Scientist: The target is a DUF2384 domain-containing protein from Stenotrophomonas: MMTIPTDELSREELSGSALRAFFNLAARWQLSGPQQRALLGSPPDAFYEAWARGAYEHIDAEVLVRISYLLGIYKALHILLPDPIQADGWIRRPNMAPMFAGNTVLDFICRGGLRELRDVRSYLDGQHVST

The starting minibinder is: SSERRAIIRLIARIDRFLRRSRRRGRLNRRDRRLLRRLRRELLKLLEEVDNGEISEEAARKKLGTYYFIFMIIEILYQ

Computed backbone of the complex, before any changes:
């Protein structure tokens, strides 16, 4: 969950940077427009299209939470898989872990639920068992 | 405490990132100011934790938010 002290950072400042980071991630994962919209929580088309053009208005807290999970997943993958090709491709590989049941992680999170993002984040944290 | 250690680790990561960005000259002025502000907020949180002025749950929420801000910058400049 994301909570920002209001007197230290404006929501507009953070929202623009967060969306820029999301679109960089989307390019690395080669996400389609529909996939990007699903991951952002299916915002109204006009808002998504404006964000994609760099007009960062009307961004609610849930969008920022979703981006937080997505960036966390991206970072965890690059820690677990030092080869960037392997890390960036992971989300498209069929995954036999019980929660994915042979589906790709990308298909799983594109169902559009926040729970799916949280579950993948937790799954990856479990793969990186600290000693 | 685990929150205390995590705060210290994040400050160290921010400092390392700022040192690298000076060498490479790629971090814009706005984002550099944001990171310096974030570092200051982390030091304030560390003091609140050390003084018992904040609950563990509230400290974890703030730390999560600050880590997310740092991840945004890391992704933008990698």
């Amino acid at each position: 969950m994301m909570t920002i002290p209001t007197d230290e950072l404006s929501r507009e400042e953070l929202s623009g940077s967060a969306l820029r980071a999301f679109f960089n991630l989307a390019a690395r994962w080669q996400l389609s427009g529909p996939q990007q919209r699903a991951l952002l929580g299916s915002p109204p088309d006009a808002f998504y299209e404006a964000w994609a053009r760099g007009a960062y208005e009307h961004i609610d807290a849930e969008v920022l939470v979703r981006i937080s999970y997505l960036l966390g997943i991206y970072k965890a993958l690059h820690i677990l898989l030092p080869d960037p090709i392997q890390a960036d491709g992971w989300i498209r590989r069929p995954n036999m872990a019980p929660m994915f049941a042979g589906n790709t992680v990308l298909d799983f999170i594109c169902r559009g639920g926040l729970r799916e993002l949280r579950d993948v984040r937790s799954y990856l944290d479990g793969q990186h068992v600290s000693t | 405490s685990s929150e205390r250690r995590a705060i210290i680790r994040l400050i160290a990561r921010i400092d390392r990132f700022l040192r690298r960005s000076r060498r490479r000259g790629r971090l814009n002025r706005r984002d550099r100011r944001l990171l310096r502000r974030l570092r200051r907020e982390l030091l304030k949180l560390l003091e609140e934790v050390d003084n018992g002025e904040i609950s563990e749950e509230a400290a974890r929420k703030k730390l999560g938010t600050y880590y997310f801000i740092f991840m945004i910058i890391e992704i933008l400049y990698q």

Colleague: All structures and binding effects here are computed predictions, not laboratory measurements.

Scientist: Binder Tyr66 touches target Pro5, Phe68 rests on target Met2, Ile67, Ser68 and Leu71, and Gln78 meets target Arg28 and hydrogen-bonds to Tyr74. Does Y66W/F68W/Q78D impair binding?

Colleague: Yes, predicted binding is impaired. No reliable pose emerges. The tryptophans may be too bulky, but no mutation can be blamed individually.

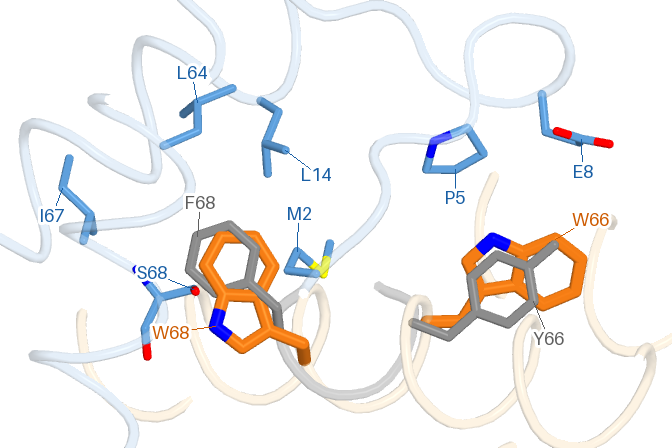
F68W and Y66W near target Pro5, Ile67 and Ser68, with old side chains gray, new ones orange and target residues blue. Here and below, any dashes link polar atoms that lie close in one sampled model; the description keeps to bonds found in a majority of the models.

Scientist: Binder Arg37 grazes target Asp7 and Glu8, while Ile75 touches target Ala21, Tyr74 and, like Phe68, Leu71. Could R37K/F68L/I75A tighten the hold?

Colleague: No, a looser hold is predicted. The binder's placement is uncertain; smaller side chains may leave that hydrophobic patch underfilled.

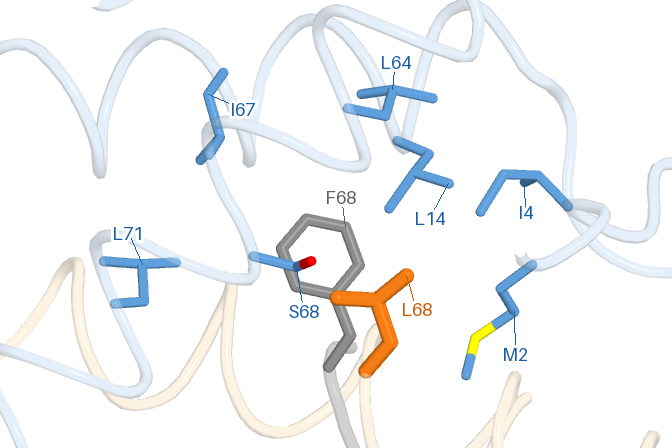
F68L near target Ile67, Ser68 and Leu71.

Scientist: Binder Leu38 and Lys62 make no consistent target contact. Does it bind better with L38S/K62R?

Colleague: Yes, predicted binding is better, and this becomes the working design. Neither new residue gains a steady partner, and binder Thr65 loses target Met2, so the contacts don't explain it.

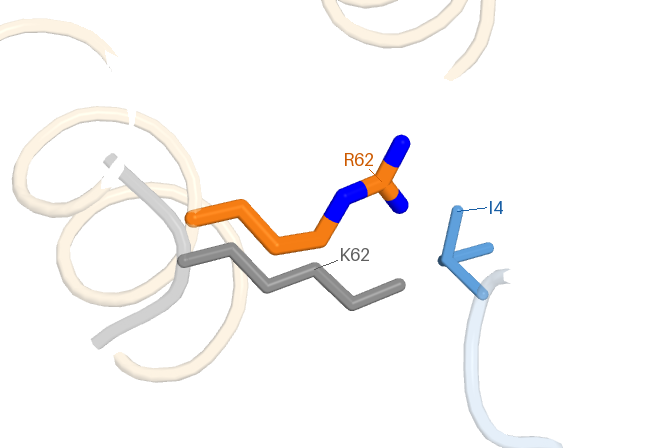
K62R near target Ile4.

Scientist: Binder Leu34 now lacks a steady partner, Ile69 touches target Leu14, and Leu76 covers target Ser17, Arg20 and Ala21. Does L34W/I69A/L76A impair binding?

Colleague: Yes, severely, in the prediction. Trp34 reaches target Glu13 and Leu14, but Ala76 loses target Ser17 and Phe68 loses target Ile67. The alanines probably bury too little surface.

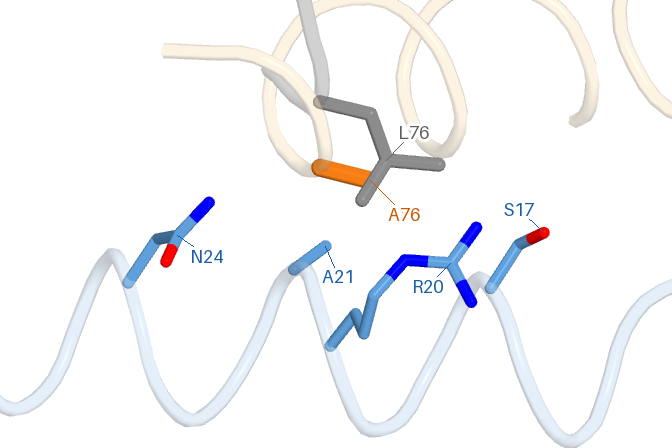
L76A near target Ser17, Arg20, Ala21 and Asn24.

Scientist: Could R33M/I69D/I72L give a tighter hold? Binder Arg33 has no regular partner, Ile69 meets target Leu14, and Ile72 sits against target Ser17 and Ala18.

Colleague: No, the modelled hold is far looser, with no dependable pose. Placing aspartate's charge beside a leucine is one plausible cost.

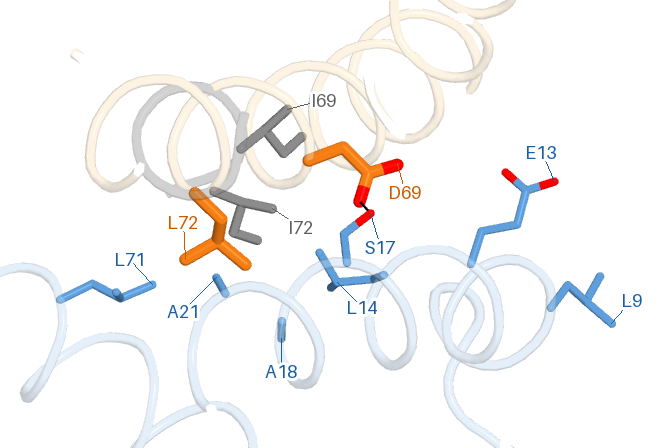
I72L and I69D near target Leu14, Ser17 and Ala18.

Scientist: Binder Arg37 lacks steady contact, Phe68 touches target Leu14, Ile67, Ser68 and Leu71, and Gln78 meets target Arg28 and Tyr74. Is binding better with R37Q/F68R/Q78E?

Colleague: No, it is predicted to be worse. The pose shifts, Glu78 loses its partners, and Arg68 keeps only target Ser68. That largely nonpolar patch probably suits a ring better than a charge.

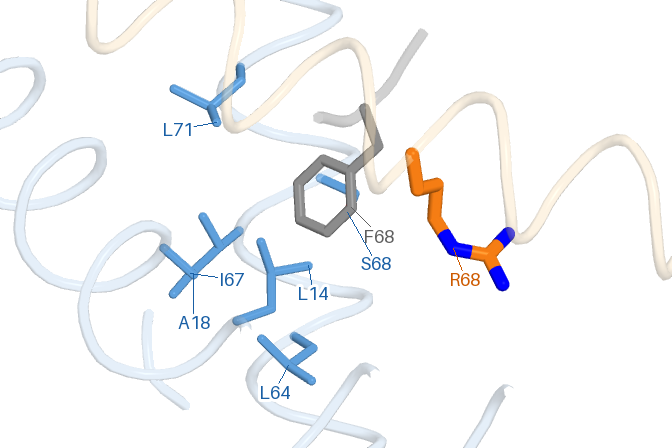
F68R near target Leu14, Ile67, Ser68 and Leu71.

Scientist: Binder Asp31 skims target Ser17 and Arg20, and Ile72 contacts target Ser17 and Ala18. Does D31E/I72M impair binding?

Colleague: No, predicted binding is left intact. Glu31 hydrogen-bonds to target Ser17 and forms a salt bridge with Arg20, while Met72 adds target Ala21. The extra contacts bring no clear benefit, so the working design stays.

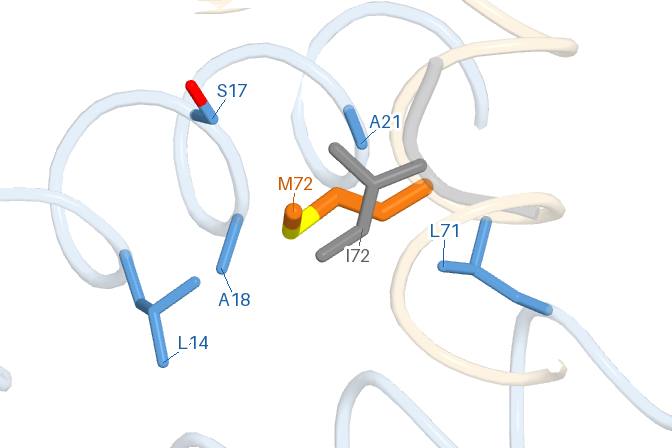
I72M near target Ser17, Ala18 and Ala21.

Scientist: Neither Arg33 nor Arg62 of the binder steadily touches the target. Could R33K/R62Y tighten the hold?

Colleague: No, the computed hold stays similar. Neither replacement engages the target, which may be why, and neither is kept.

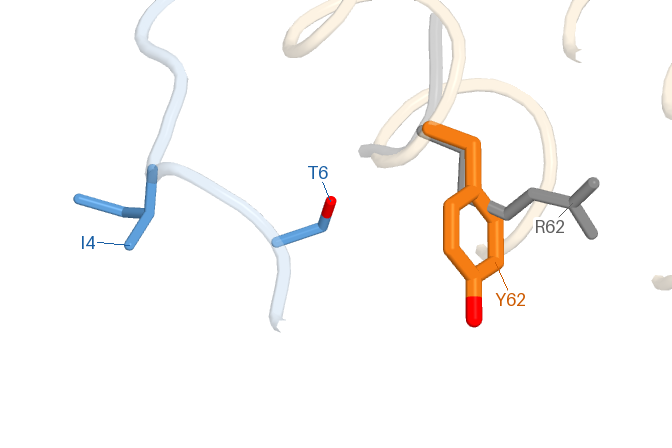
R62Y near target Ile4 and Thr6.

Scientist: Does it bind better with L34V/F68L? Binder Leu34 has no lasting contact, while Phe68 covers the patch around target Ile67.

Colleague: No, predicted binding is far worse, without a reliable pose. Both variants with leucine at binder position 68 suffer, suggesting the broad ring matters, though neither isolates it.

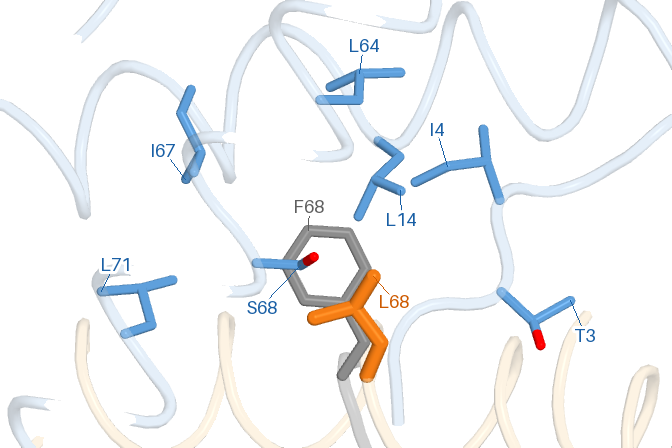
F68L near target Leu14, Ile67 and Leu71.

Scientist: Binder Arg30 brushes target Glu13. Ile75 touches target Ala21, Leu71 and Tyr74, its backbone hydrogen-bonding to target Asn24. Does R30E/I75M impair binding?

Colleague: No, it greatly improves predicted binding and becomes the working design. Met75 keeps those contacts and adds packing against target Asn24 and Leu25, while Glu30 only grazes the target. Methionine's longer, flexible chain may fill the site better, though the charge reversal could contribute.

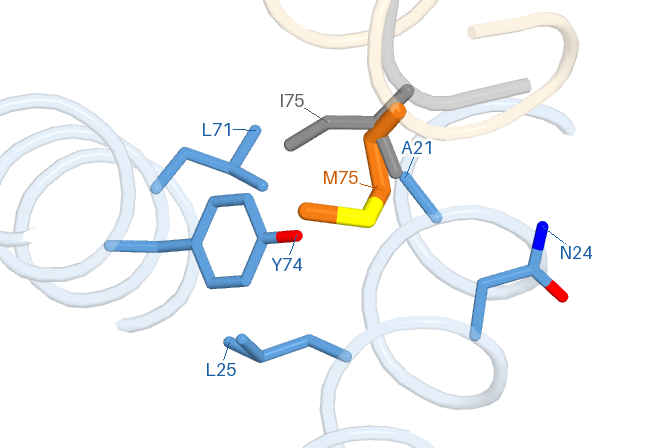
I75M near target Ala21, Asn24, Leu25, Leu71 and Tyr74.

Scientist: Binder Arg32 has no steady partner, and Lys61's backbone hydrogen-bonds to target Thr3. Could R32I/K61Y give a tighter hold?

Colleague: No, a similar hold is expected, so neither is kept. Tyr61 adds packing against target Thr3 and Thr6 and a hydrogen bond to the Ile4 backbone, but this loop may be too mobile to reward them.

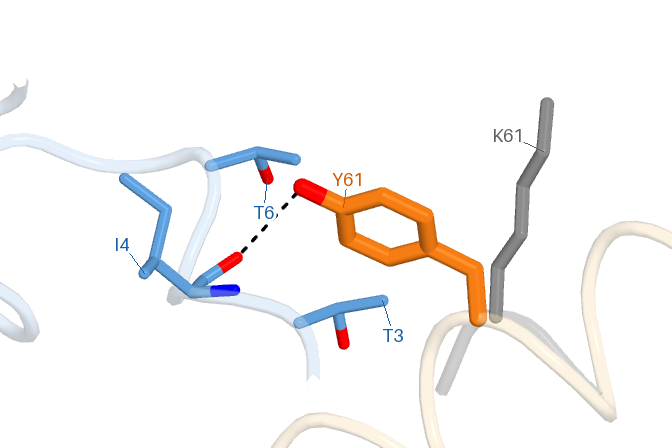
K61Y near target Thr3, Ile4 and Thr6.

Scientist: Binder Thr65 hydrogen-bonds to target Thr3 and touches Pro5, Ile69 meets target Leu14, and Met71 lies against target Met2, Leu71 and Lys75. Is binding better with T65V/I69V/M71D?

Colleague: Yes, better in the prediction, and all three enter the working design. Val65 touches target Leu9, and Val69 makes only light contact. Asp71 replaces binder Glu74 as the salt-bridge partner of target Lys75. That pairing may help, but its share isn't isolated.

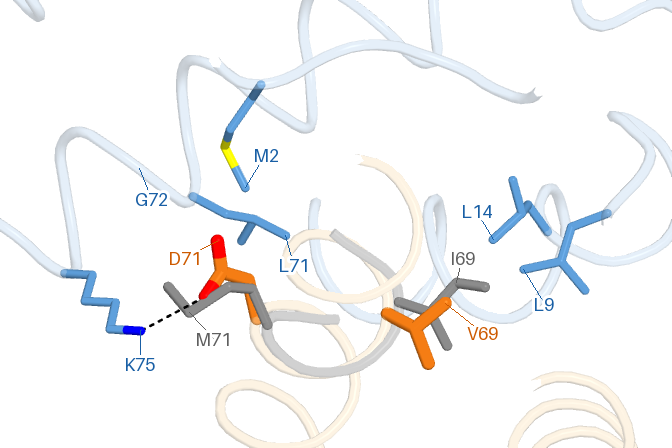
M71D and I69V near target Leu9, Leu14, Leu71 and Lys75.

Scientist: Binder Ser38 grazes target Leu9, where Val65 rests. Does S38W/V65F impair binding?

Colleague: Yes, modelled binding is badly impaired. Both rings reach target Leu14, but the binder shifts, and its Glu30, Leu34 and Arg37 lose contacts. The added bulk probably crowds the interface.

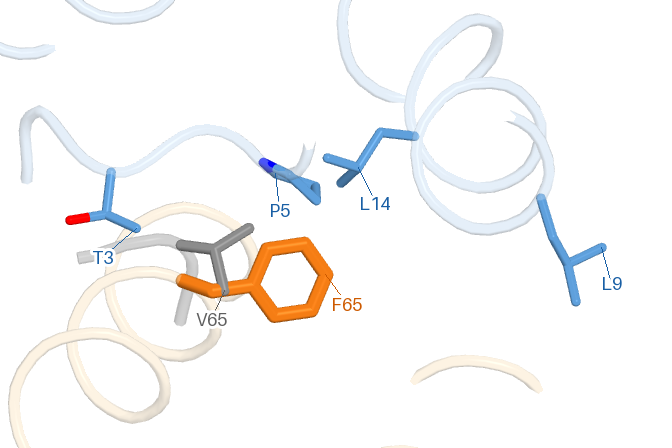
V65F near target Pro5, Leu9 and Leu14.

Scientist: Binder Leu43 and Lys61 have no consistent partners in the working design. Could L43F/K61Y tighten the hold?

Colleague: No, the predicted hold stays similar. Phe43 finds no partner, and Tyr61 hydrogen-bonds to target Thr3 and leans on Pro5, apparently to little effect.

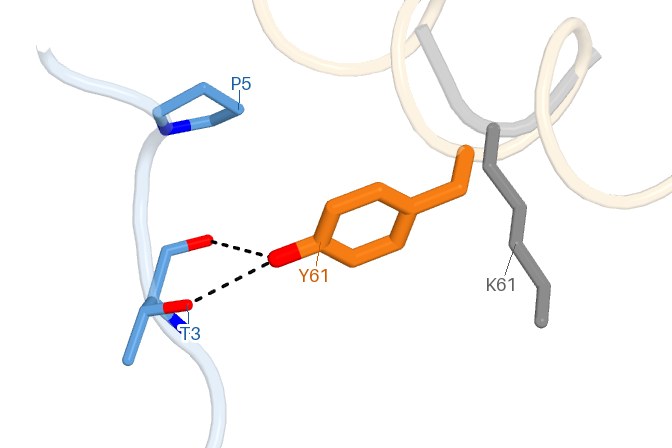
K61Y near target Thr3 and Pro5.

Scientist: Binder Gly64, like Lys61, lacks steady contact. Does it bind better with K61Y/G64R?

Colleague: No, computed binding is about the same. Tyr61 again meets target Thr3 and Pro5, while Arg64 only skims the target's N-terminus, probably too lightly to matter.

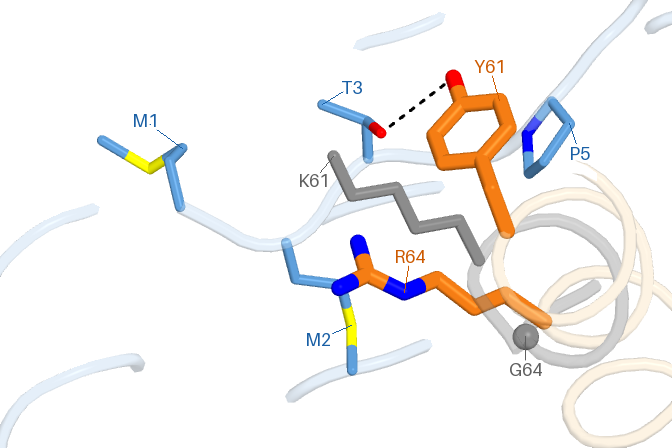
G64R and K61Y near target Met1, Met2, Thr3 and Pro5.

Scientist: Binder Asn28 brushes target Arg20, Lys61 remains unengaged, and Tyr66 touches target Leu9. Does N28L/K61Y/Y66F impair binding?

Colleague: No, predicted binding is left intact. Leu28 still brushes target Arg20, Tyr61 repeats its contacts, and Phe66 meets target Glu8 and Leu9, suggesting the lost hydroxyl is dispensable.

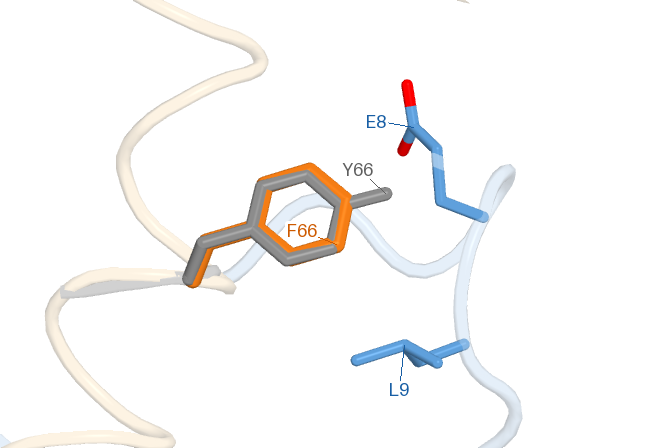
Y66F near target Glu8 and Leu9.

Scientist: Binder Glu41 rests against target Glu8, and Tyr67 has no regular partner. Could E41V/Y67F give a tighter hold?

Colleague: No, the modelled hold stays similar. Val41 only grazes target Asp7 and Glu8, Phe67 stays unengaged, and Val65 loses target Leu9. Removing a negative charge near acidic residues might offset the lost packing.

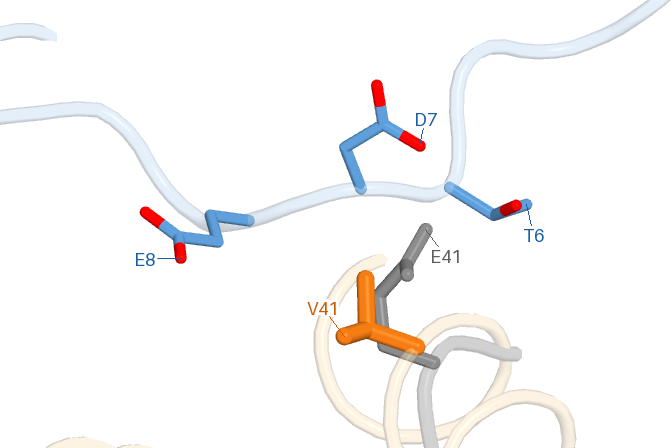
E41V near target Thr6, Asp7 and Glu8.

Scientist: Which design is best overall?

Colleague: The working design carrying R30E/L38S/K62R/T65V/I69V/M71D/I75M, predicted to bind far better than the start, with a confidently modelled interface: SSERRAIIRLIARIDRFLRRSRRRGRLNREDRRLLRRSRRELLKLLEEVDNGEISEEAARKRLGVYYFVFDIIEMLYQ

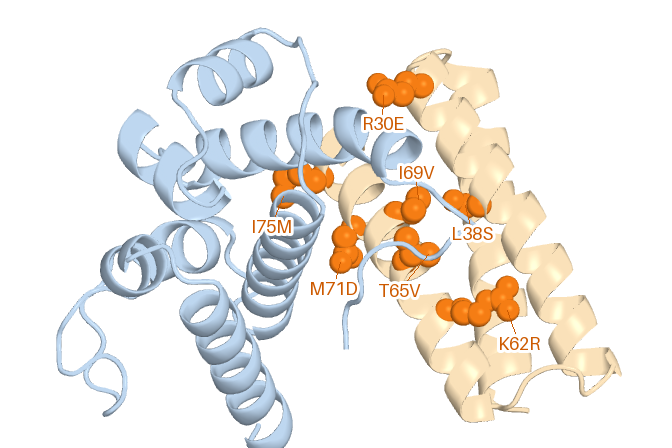
The final complex, with the target pale blue, the binder pale orange and side chains that differ from the start as orange spheres.

Scientist: What does this target want from a binder?

Colleague: The predictions favor a hydrophobic face on the binder's third helix. It has an aromatic Phe68 against target Ile67 and Leu71, a long Met75 reaching target Leu25 and Tyr74, and substantial nonpolar side chains at 72 and 76 around target Ala21. Compact Val65 and a ring at 66 cover target Leu9, while Leu34 on the second helix meets target Leu14.

Complementary charges surround that face. Binder Glu30 and Asp31 pair with target Arg20, Asp71 with target Lys75, Arg37 with target Glu13, and Arg62 with target Glu8.

Because mutations come in groups, individual roles remain inferences. Still, the predictions argue against replacing binder Phe68, trimming 69, 75 or 76 to alanine, placing aspartate at 69, or putting large rings at both 38 and 65. Extra contacts with the target's N-terminal loop offer little predicted gain.